Researcher: The target is a bacterial four helix bundle protein.

Target sequence: MKTERKNINRGFKRLNVWKDSVLLYILAYKIFGKFPFELKKIAANNIDAAHSISRNIAEGYCRRSLKEYLNHLNIALGSCGEFHSCYESCMQAEQISEEEYEELDVLHYKVENQLLKLIESLQRKQKGGQWKNTFPVE

Starting nanobody, numbered sequentially along the chain: QVQLAESGGGLVQPGGSLRLSCSASGGNLVFLEMGWYRQAPGKQRELVASIHMIVGPFTNYADSVKGRFTISRDNVEKRVYLEMNNLKPEDTAVYYCNAERKDADYWGQGTQVTVSS

Here is the predicted structure of the unmutated complex.
């Protein structure tokens, strides 16, 4: 017989934007992880920028108030912009193929739009007073 | 411009099987996701199955087809397949191939699947 426990802070794993941002990180690791030694610093920076998207989504989800959640989602949106600049620059420098660029861009476009829609949805809840904080706010 | 072509539809008896195929040509063929939708007469178009095209072969299925239908992909040929087993009369519909790119969805013309005695 099994007794289940639930941890509401693990709910970020059900967010589509988080799931797709992890896929974007996996793709970034696959593409930039193959960079030669002389580009290893660029590769690490690019992979970190992609990873920062999912990290900030999860961090914001685990914060105690909607205001803090929205603040961290805005940081994640900034990381989307940074990562876009990273792979755009790599394409223009001919460091990735056109197909690799398109794979990154198609998936990045999805993640960015999902993040914008999540932010918009939460902003409507903030305006309507429909948010219930997980714990007492600071 | 991207064009999607379905094949493999037809008439089959209950309990039978069909394999649908969708091929993509023209335009930019880097898709985020491809899949199958169906529309029965008088009903809304509904998702049947989808598969990610870029990262892993992650799949999603409508509850009504889980365990009976299997979606798969060929990324080299830009094709997706739907293996439909243990077909039921309620599976009767026009089946549409769909491909999601970043700014647009593409649709095939549809292929009729009829499950009837």
């Amino acid at each position: 017989m099994k007794t289940e426990r639930k941890n509401i802070n693990r709910g970020f794993k059900r967010l589509n934007v988080w799931k797709d941002s992890v896929l974007l990180y996996i793709l970034a690791y696959k593409i930039f992880g193959k960079f030669p030694f002389e580009l290893k610093k660029i590769a690490a920076n690019n992979i970190d920028a992609a990873h920062s998207i999912s990290r900030n989504i999860a961090e914001g989800y685990c914060r105690r108030s909607l205001k803090e959640y929205l603040n961290h989602l805005n940081i994640a949106l900034g990381s989307c912009g940074e990562f876009h600049s990273c792979y755009e620059s790599c394409m223009q420098a001919e460091q990735i193929s056109e197909e690799e660029y398109e794979e990154l861009d198609v998936l990045h476009y999805k993640v960015e739009n999902q993040l914008l829609k999540l932010i918009e949805s939460l902003q409507r809840k903030q305006k309507g007073g429909q948010w219930k904080n997980t714990f007492p706010v600071e | 411009q991207v064009q999607l072509a379905e094949s493999g539809g037809g008439l089959v008896q209950p309990g039978g099987s069909l394999r649908l195929s969708c091929s993509a040509s023209g335009g930019n063929l880097v898709f985020l996701e491809m899949g199958w939708y169906r529309q029965a007469p008088g009903k809304q178009r509904e998702l049947v199955a989808s598969i990610h095209m870029i990262v892993g072969p992650f799949t999603n299925y409508a509850d009504s087809v889980k365990g009976r239908f299997t979606i798969s992909r060929d990324n080299v040929e830009k094709r997706v397949y739907l293996e439909m087993n243990n077909l039921k009369p309620e599976d009767t519909a026009v089946y549409y191939c769909n491909a999601e790119r970043k700014d647009a969805d593409y649709w095939g013309q549809g292929t009729q699947v009829t499950v009837s005695s």

Modeller: All structures and effects here come from computation, and none has been measured by experiment.

Researcher: What does V55S+F58T do to the nanobody?

Modeller: Predicted affinity decreases sharply, and the mutant has no reliable placement on the target. In the starting design, CDR2 residue V55 rests against target L23, I26 and L27, with binder F58 also touching L23. Small hydroxyl-bearing side chains probably cover this hydrophobic patch poorly. The starting design remains the incumbent.

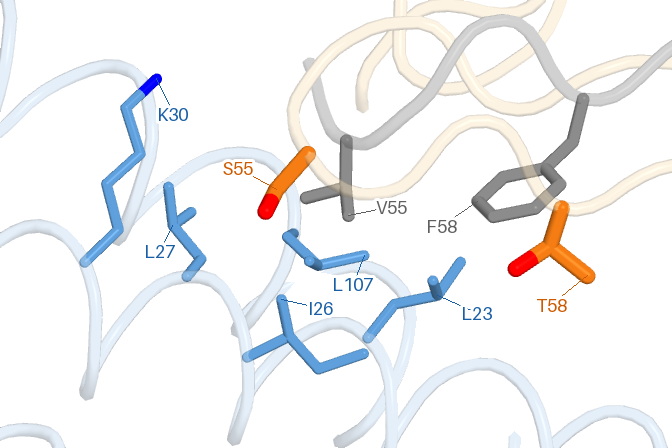
V55S+F58T near target L23, I26 and L27, with old side chains in gray, new ones in orange and target residues in blue. Only one of the repeated predictions is pictured each time, with dashes for its possible hydrogen bonds; a bond that most other predictions lack is treated as absent in the text.

Researcher: And F31V+I54G+R101V?

Modeller: Computed binding goes far down, with no dependable pose. Binder F31 has no stable contact to lose, but glycine removes the I54 side chain that meets target L27, E103 and V106. In CDR3, valine cannot reproduce R101's salt bridge to target E102. Either loss could contribute.

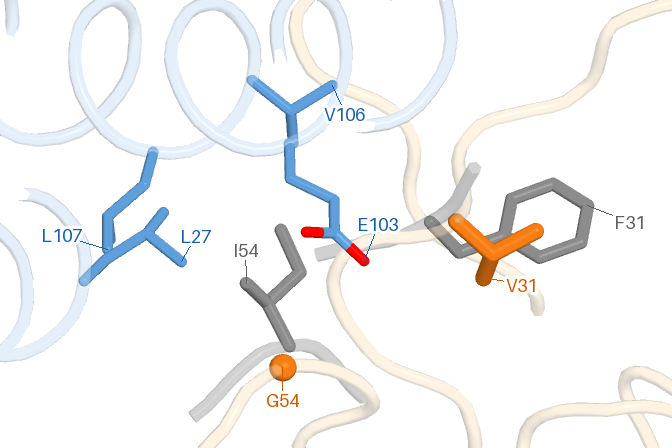
I54G and F31V laid onto the incumbent's pose, near target L27, E103 and V106.

Researcher: How does I54Y+F58L+R101K fare?

Modeller: It is predicted to destabilize the complex severely, leaving the binding mode uncertain. Leucine keeps binder position 58 hydrophobic and lysine keeps 101 positive, so the bulky tyrosine replacing I54 beside target L27 and V106 is a plausible suspect, though it isn't isolated.

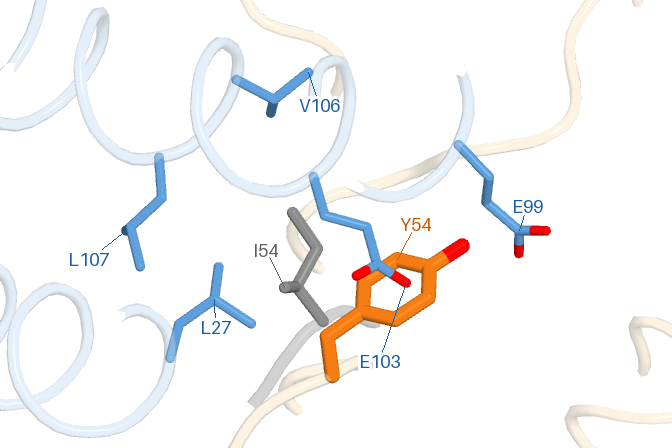
I54Y near target L27, E103, V106 and L107.

Researcher: What about I54Y+E100I+D103Y?

Modeller: The modelled interface deteriorates badly, and no trustworthy pose emerges. Besides enlarging binder position 54, this removes the charge E100 uses to pair with target K110. Binder D103 only grazes target Y109 in the incumbent, so it has less contact to lose.

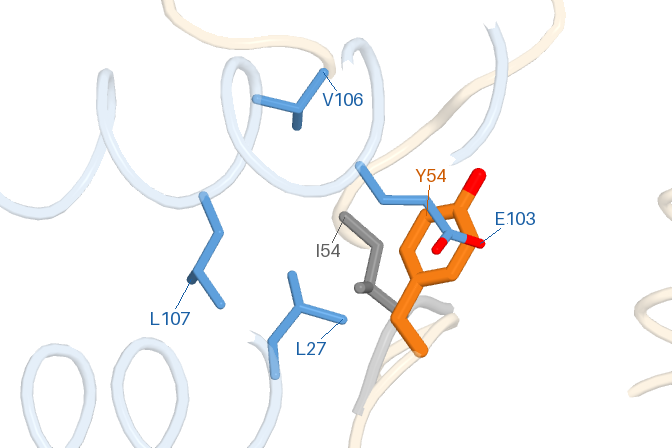
I54Y laid onto the incumbent's pose, near target L27, E103 and V106.

Researcher: What happens with L32Y alone?

Modeller: This is expected to reduce affinity greatly, and the nanobody's position becomes uncertain. L32, in CDR1, nestles against target V106, L107 and K110. That spot may lack room for a rigid ring, or may offer no partner for tyrosine's hydroxyl.

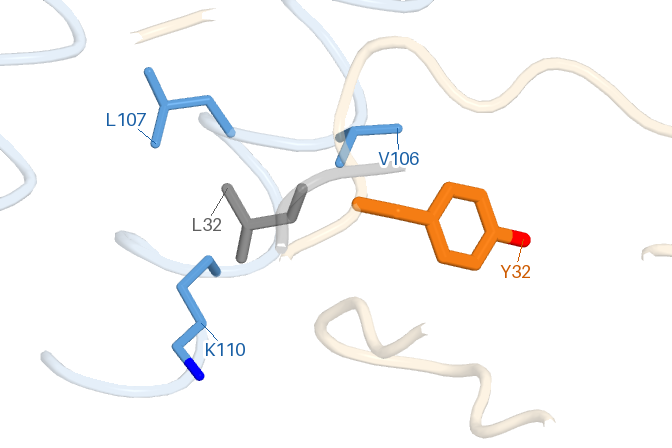
L32Y laid onto the incumbent's pose, near target V106, L107 and K110.

Researcher: And N28L+K102A?

Modeller: Predicted affinity is essentially unchanged, so the incumbent stays. Binder L28 packs against target E102, which the asparagine only brushed. Binder A102 touches target K110 in place of the lysine's salt bridge to D105 and packing on V106 and Y109. Binder I54 also loses target V106, and R101 loses its salt bridge. The new packing may compensate, or those salt bridges may be worth little.

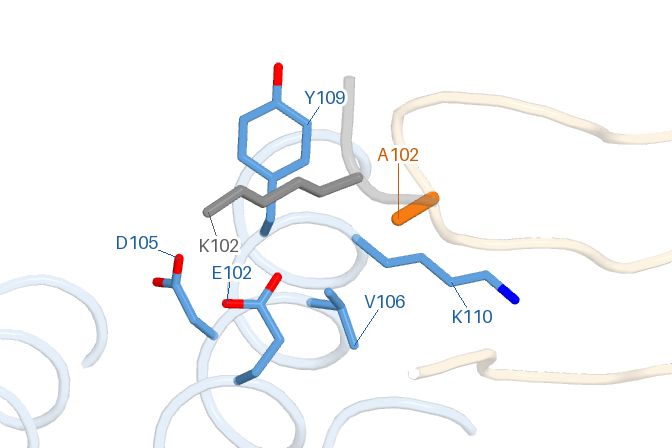
K102A near target D105, V106, Y109 and K110.

Researcher: What does N28I+V55S+D103L give?

Modeller: Computed binding goes down. Binder L103 gains packing on target Y109, but I28 finds no lasting partner, and S55 just skims target L23 where valine covered L23, I26 and L27. Elsewhere, binder L32 loses target L107 and E100 loses its salt bridge to K110. Thinner hydrophobic coverage probably contributes, although serine at 55 does still allow a pose here.

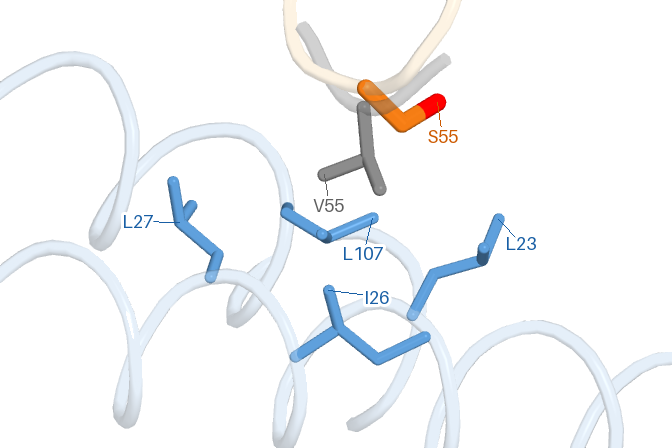
V55S near target L23, I26 and L27.

Researcher: How about V30L+L32Y+E100G?

Modeller: The modelled interface deteriorates drastically, with no credible pose. L32Y does that even alone. The mutant also enlarges binder V30, which lies against target E102 and E103, and removes the acid that pairs with target K110, but neither mutation can be judged separately.

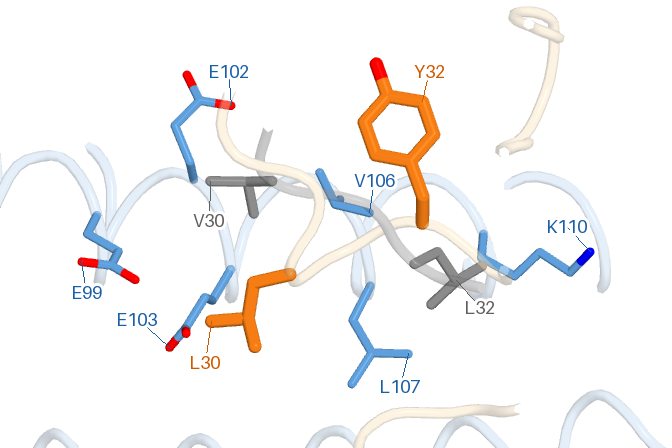
V30L and L32Y laid onto the incumbent's pose, near target E102, E103, V106 and K110.

Researcher: And V30Y+V55G+E100D?

Modeller: A large decrease in predicted affinity follows, and the arrangement of the complex is unresolved. Tyrosine may crowd target E102 and E103, glycine offers no side chain to the L23 patch, and the shorter aspartate may fall short of target K110.

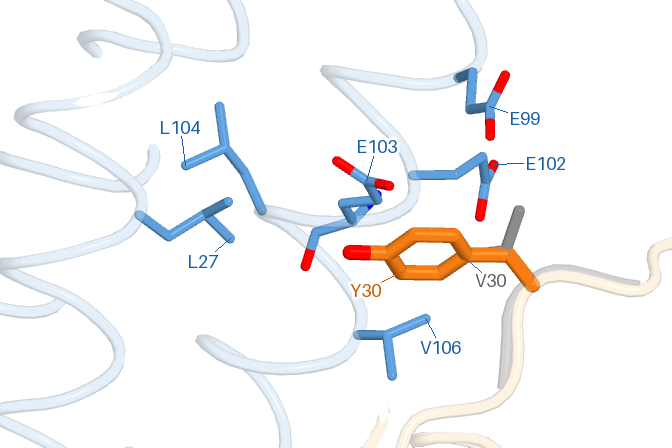
V30Y laid onto the incumbent's pose, near target E99, E102 and E103.

Researcher: What does L32F do?

Modeller: It is predicted to destabilize the complex heavily, again without a reliable pose. Phenylalanine has no hydroxyl, yet fares much like tyrosine. This suggests that the ring's size or shape is the difficulty, and that leucine better fits the space beside target V106, L107 and K110.

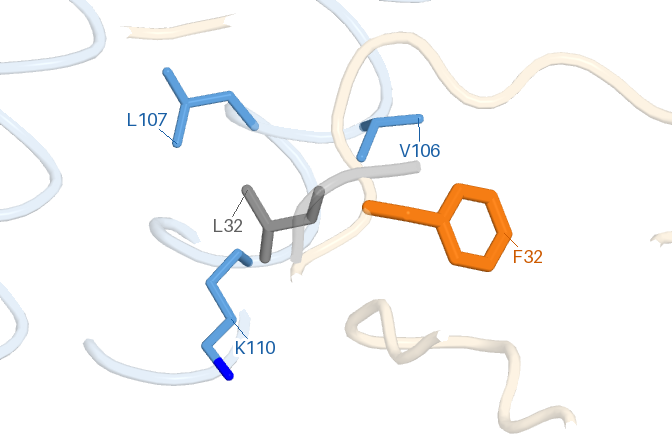
L32F laid onto the incumbent's pose, near target V106, L107 and K110.

Researcher: And I54A?

Modeller: Predicted affinity decreases. Binder A54 still touches target E103 and gains a backbone hydrogen bond to target K30, but no longer reaches L27 or V106. The new bond apparently cannot make up for the lost hydrophobic packing.

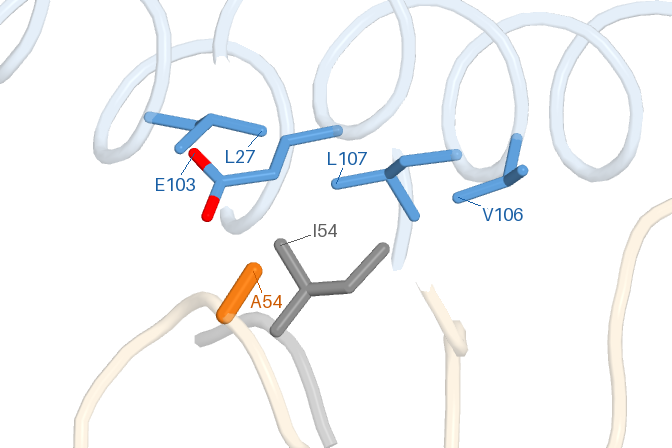
I54A near target L27, E103 and V106.

Researcher: What comes of E33A+I54V+R101H?

Modeller: The modelled interface improves, and this mutant becomes the incumbent. Binder V54 retains target L27 and E103 while losing V106. H101 trades arginine's salt bridge with target E102 for a light touch on V106, and binder position 33 has no consistent contact before or after. These contacts don't explain the gain, and no single mutation can take the credit.

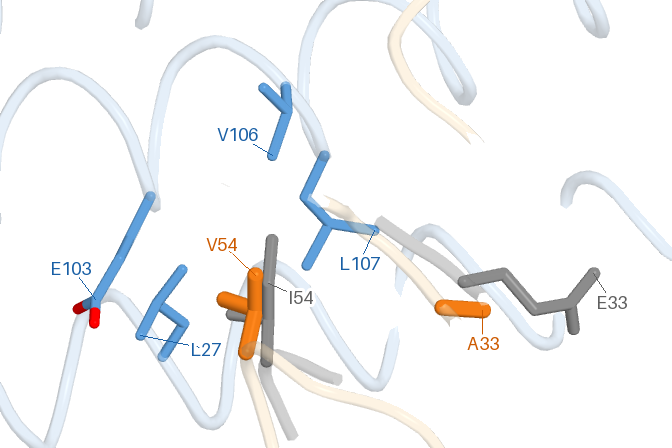
I54V and E33A, shown with target L27, E103 and V106.

Researcher: On that background, what does V55W+F58R do?

Modeller: Computed binding drops steeply, and no convincing pose remains. Both binder positions meet target L23 in the incumbent. Tryptophan may be too large for valine's place, while arginine brings a charge to a nonpolar contact.

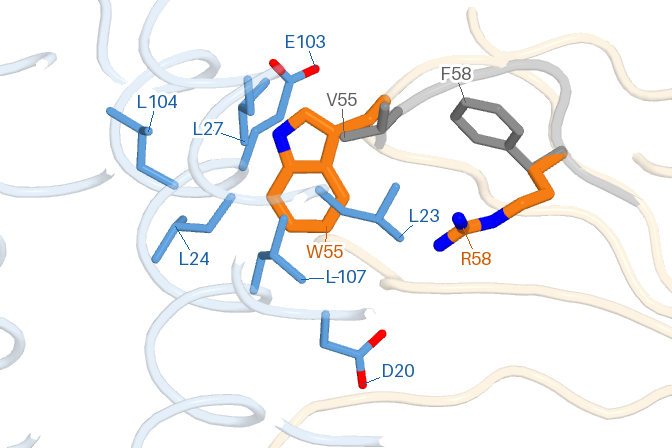
V55W and F58R laid onto the incumbent's pose, near target D20, L23 and L27.

Researcher: And H101I+D103V?

Modeller: The pair is expected to reduce affinity. Binder I101 makes only glancing contact with target V106, as histidine does. In this incumbent, binder D103 both packs against and hydrogen bonds to target Y109. Valine keeps only the packing, so the missing bond is a plausible cause.

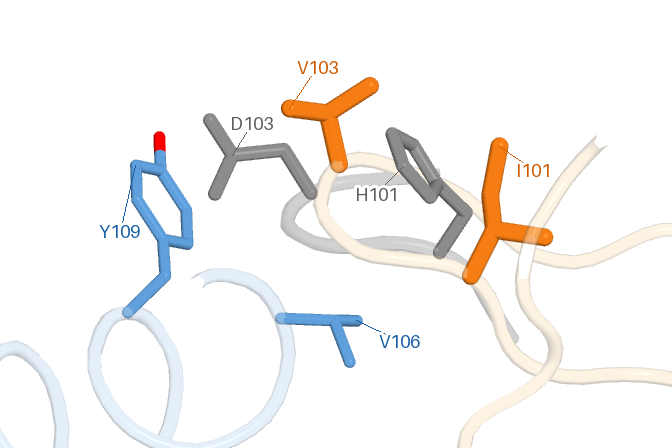
D103V and H101I near target V106 and Y109.

Researcher: How does H52Y fare?

Modeller: Predicted affinity increases, and the mutation is carried into a new incumbent. Histidine at this CDR2 position touches only target L23. Tyrosine keeps that contact and also packs against and hydrogen bonds to target D20. Its longer reach seems to suit an acid beside a hydrophobic patch, outweighing binder V55's loss of contact with target L27.

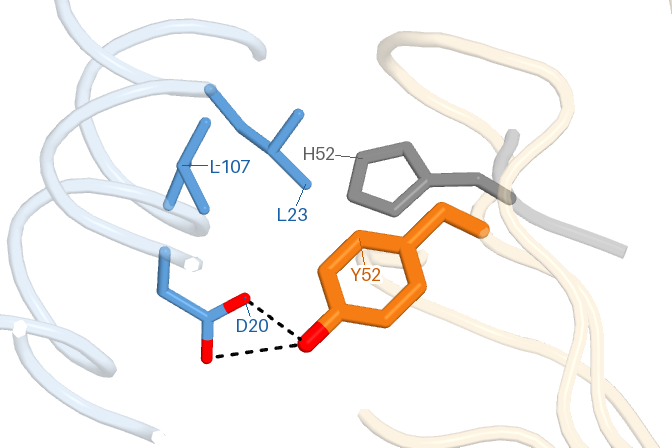
H52Y near target D20 and L23.

Researcher: What about K102Y?

Modeller: Computed binding goes down sharply, with no well-defined pose. Binder K102 forms a salt bridge with target D105 and lies along V106 and Y109. Tyrosine removes the charge and adds a ring, but the earlier mutant containing K102A holds up without that charge, so a poor fit on this background seems likelier.

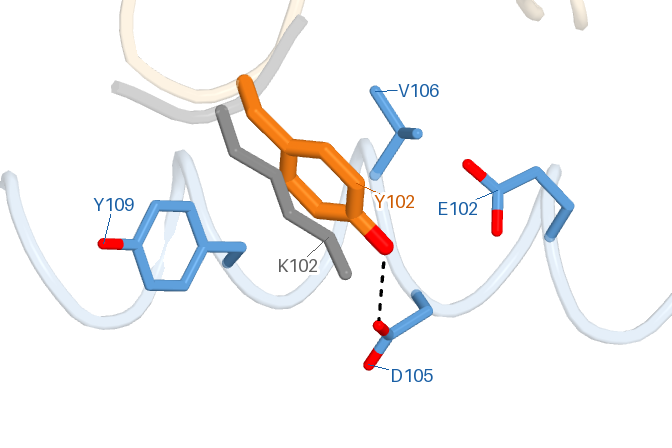
K102Y near target D105, V106 and Y109.

Researcher: And V54L+V55A+D103N?

Modeller: The modelled interface deteriorates greatly, and the nanobody has no secure placement. In the incumbent, V54 meets target E103 and L107, while V55 meets L23 and I26. Enlarging one and trimming the other may spoil the fit of CDR2. Asparagine could in principle retain binder D103's hydrogen bond to target Y109, but its effect can't be separated.

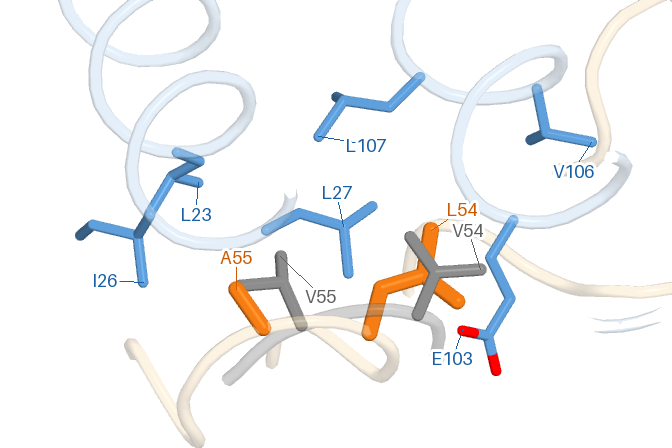
V54L and V55A near target L23, I26, E103 and L107.

Researcher: What does F58V+K102Y do?

Modeller: It is expected to enhance affinity, and it replaces the incumbent. Binder V58 keeps the contact with target L23. Y102 swaps lysine's salt bridge for a hydrogen bond to target D105 and packs against D105, V106 and Y109. Since K102Y alone fares so poorly on the same background, its effect depends on F58V. Perhaps the smaller side chain lets the nanobody settle differently, though the contacts don't show how, and F58V alone is untested.

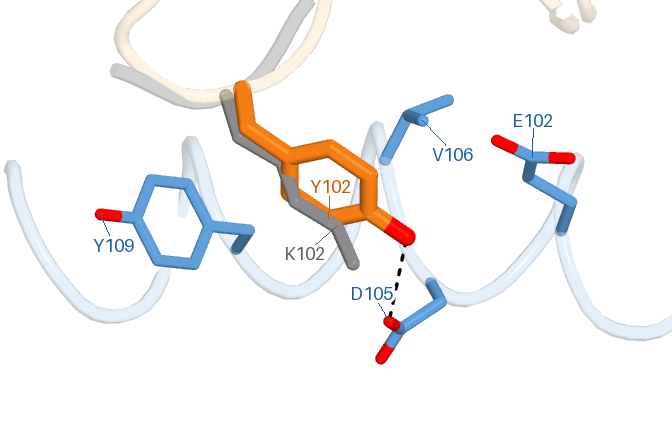
K102Y near target E102, D105, V106 and Y109.

Researcher: Which design is best overall?

Modeller: That mutant, which carries E33A+H52Y+I54V+F58V+R101H+K102Y relative to the start. Its predicted affinity is far higher than the starting design's, and its interface is modelled with confidence.

Final sequence: QVQLAESGGGLVQPGGSLRLSCSASGGNLVFLAMGWYRQAPGKQRELVASIYMVVGPVTNYADSVKGRFTISRDNVEKRVYLEMNNLKPEDTAVYYCNAEHYDADYWGQGTQVTVSS

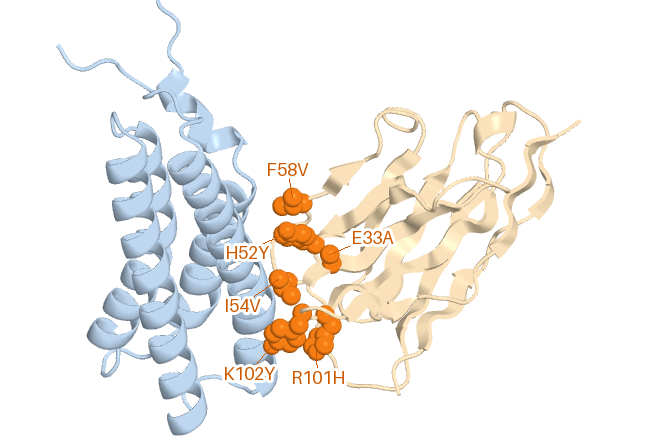
The final complex, with the target in pale blue, the binder in pale orange and side chains that differ from the start as orange spheres.

Researcher: So what does this target want from a binder?

Modeller: The predictions favor modestly sized aliphatic side chains against its helices. These are binder L32 against target V106, L107 and K110, V54 against E103 and L107, V55 against L23 and I26, and V30 against E102 and E103. Binder V58 also covers target L23, and is favored together with Y102.

Around this core, they favor side chains that both pack and hydrogen bond: binder Y52 with target D20, H101 with E102, Y102 with D105, and D103 with Y109. Binder E100 retains its salt bridge to target K110, whereas the final design does without the starting positive charges at 101 and 102.

The clearest things to avoid are aromatic rings at binder position 32, alanine at 54, and K102Y while F58 remains. Large rings at 30, 54 or 55, very small residues at 55 and replacements for E100 also accompany poorer predicted binding, though only in combination with other mutations.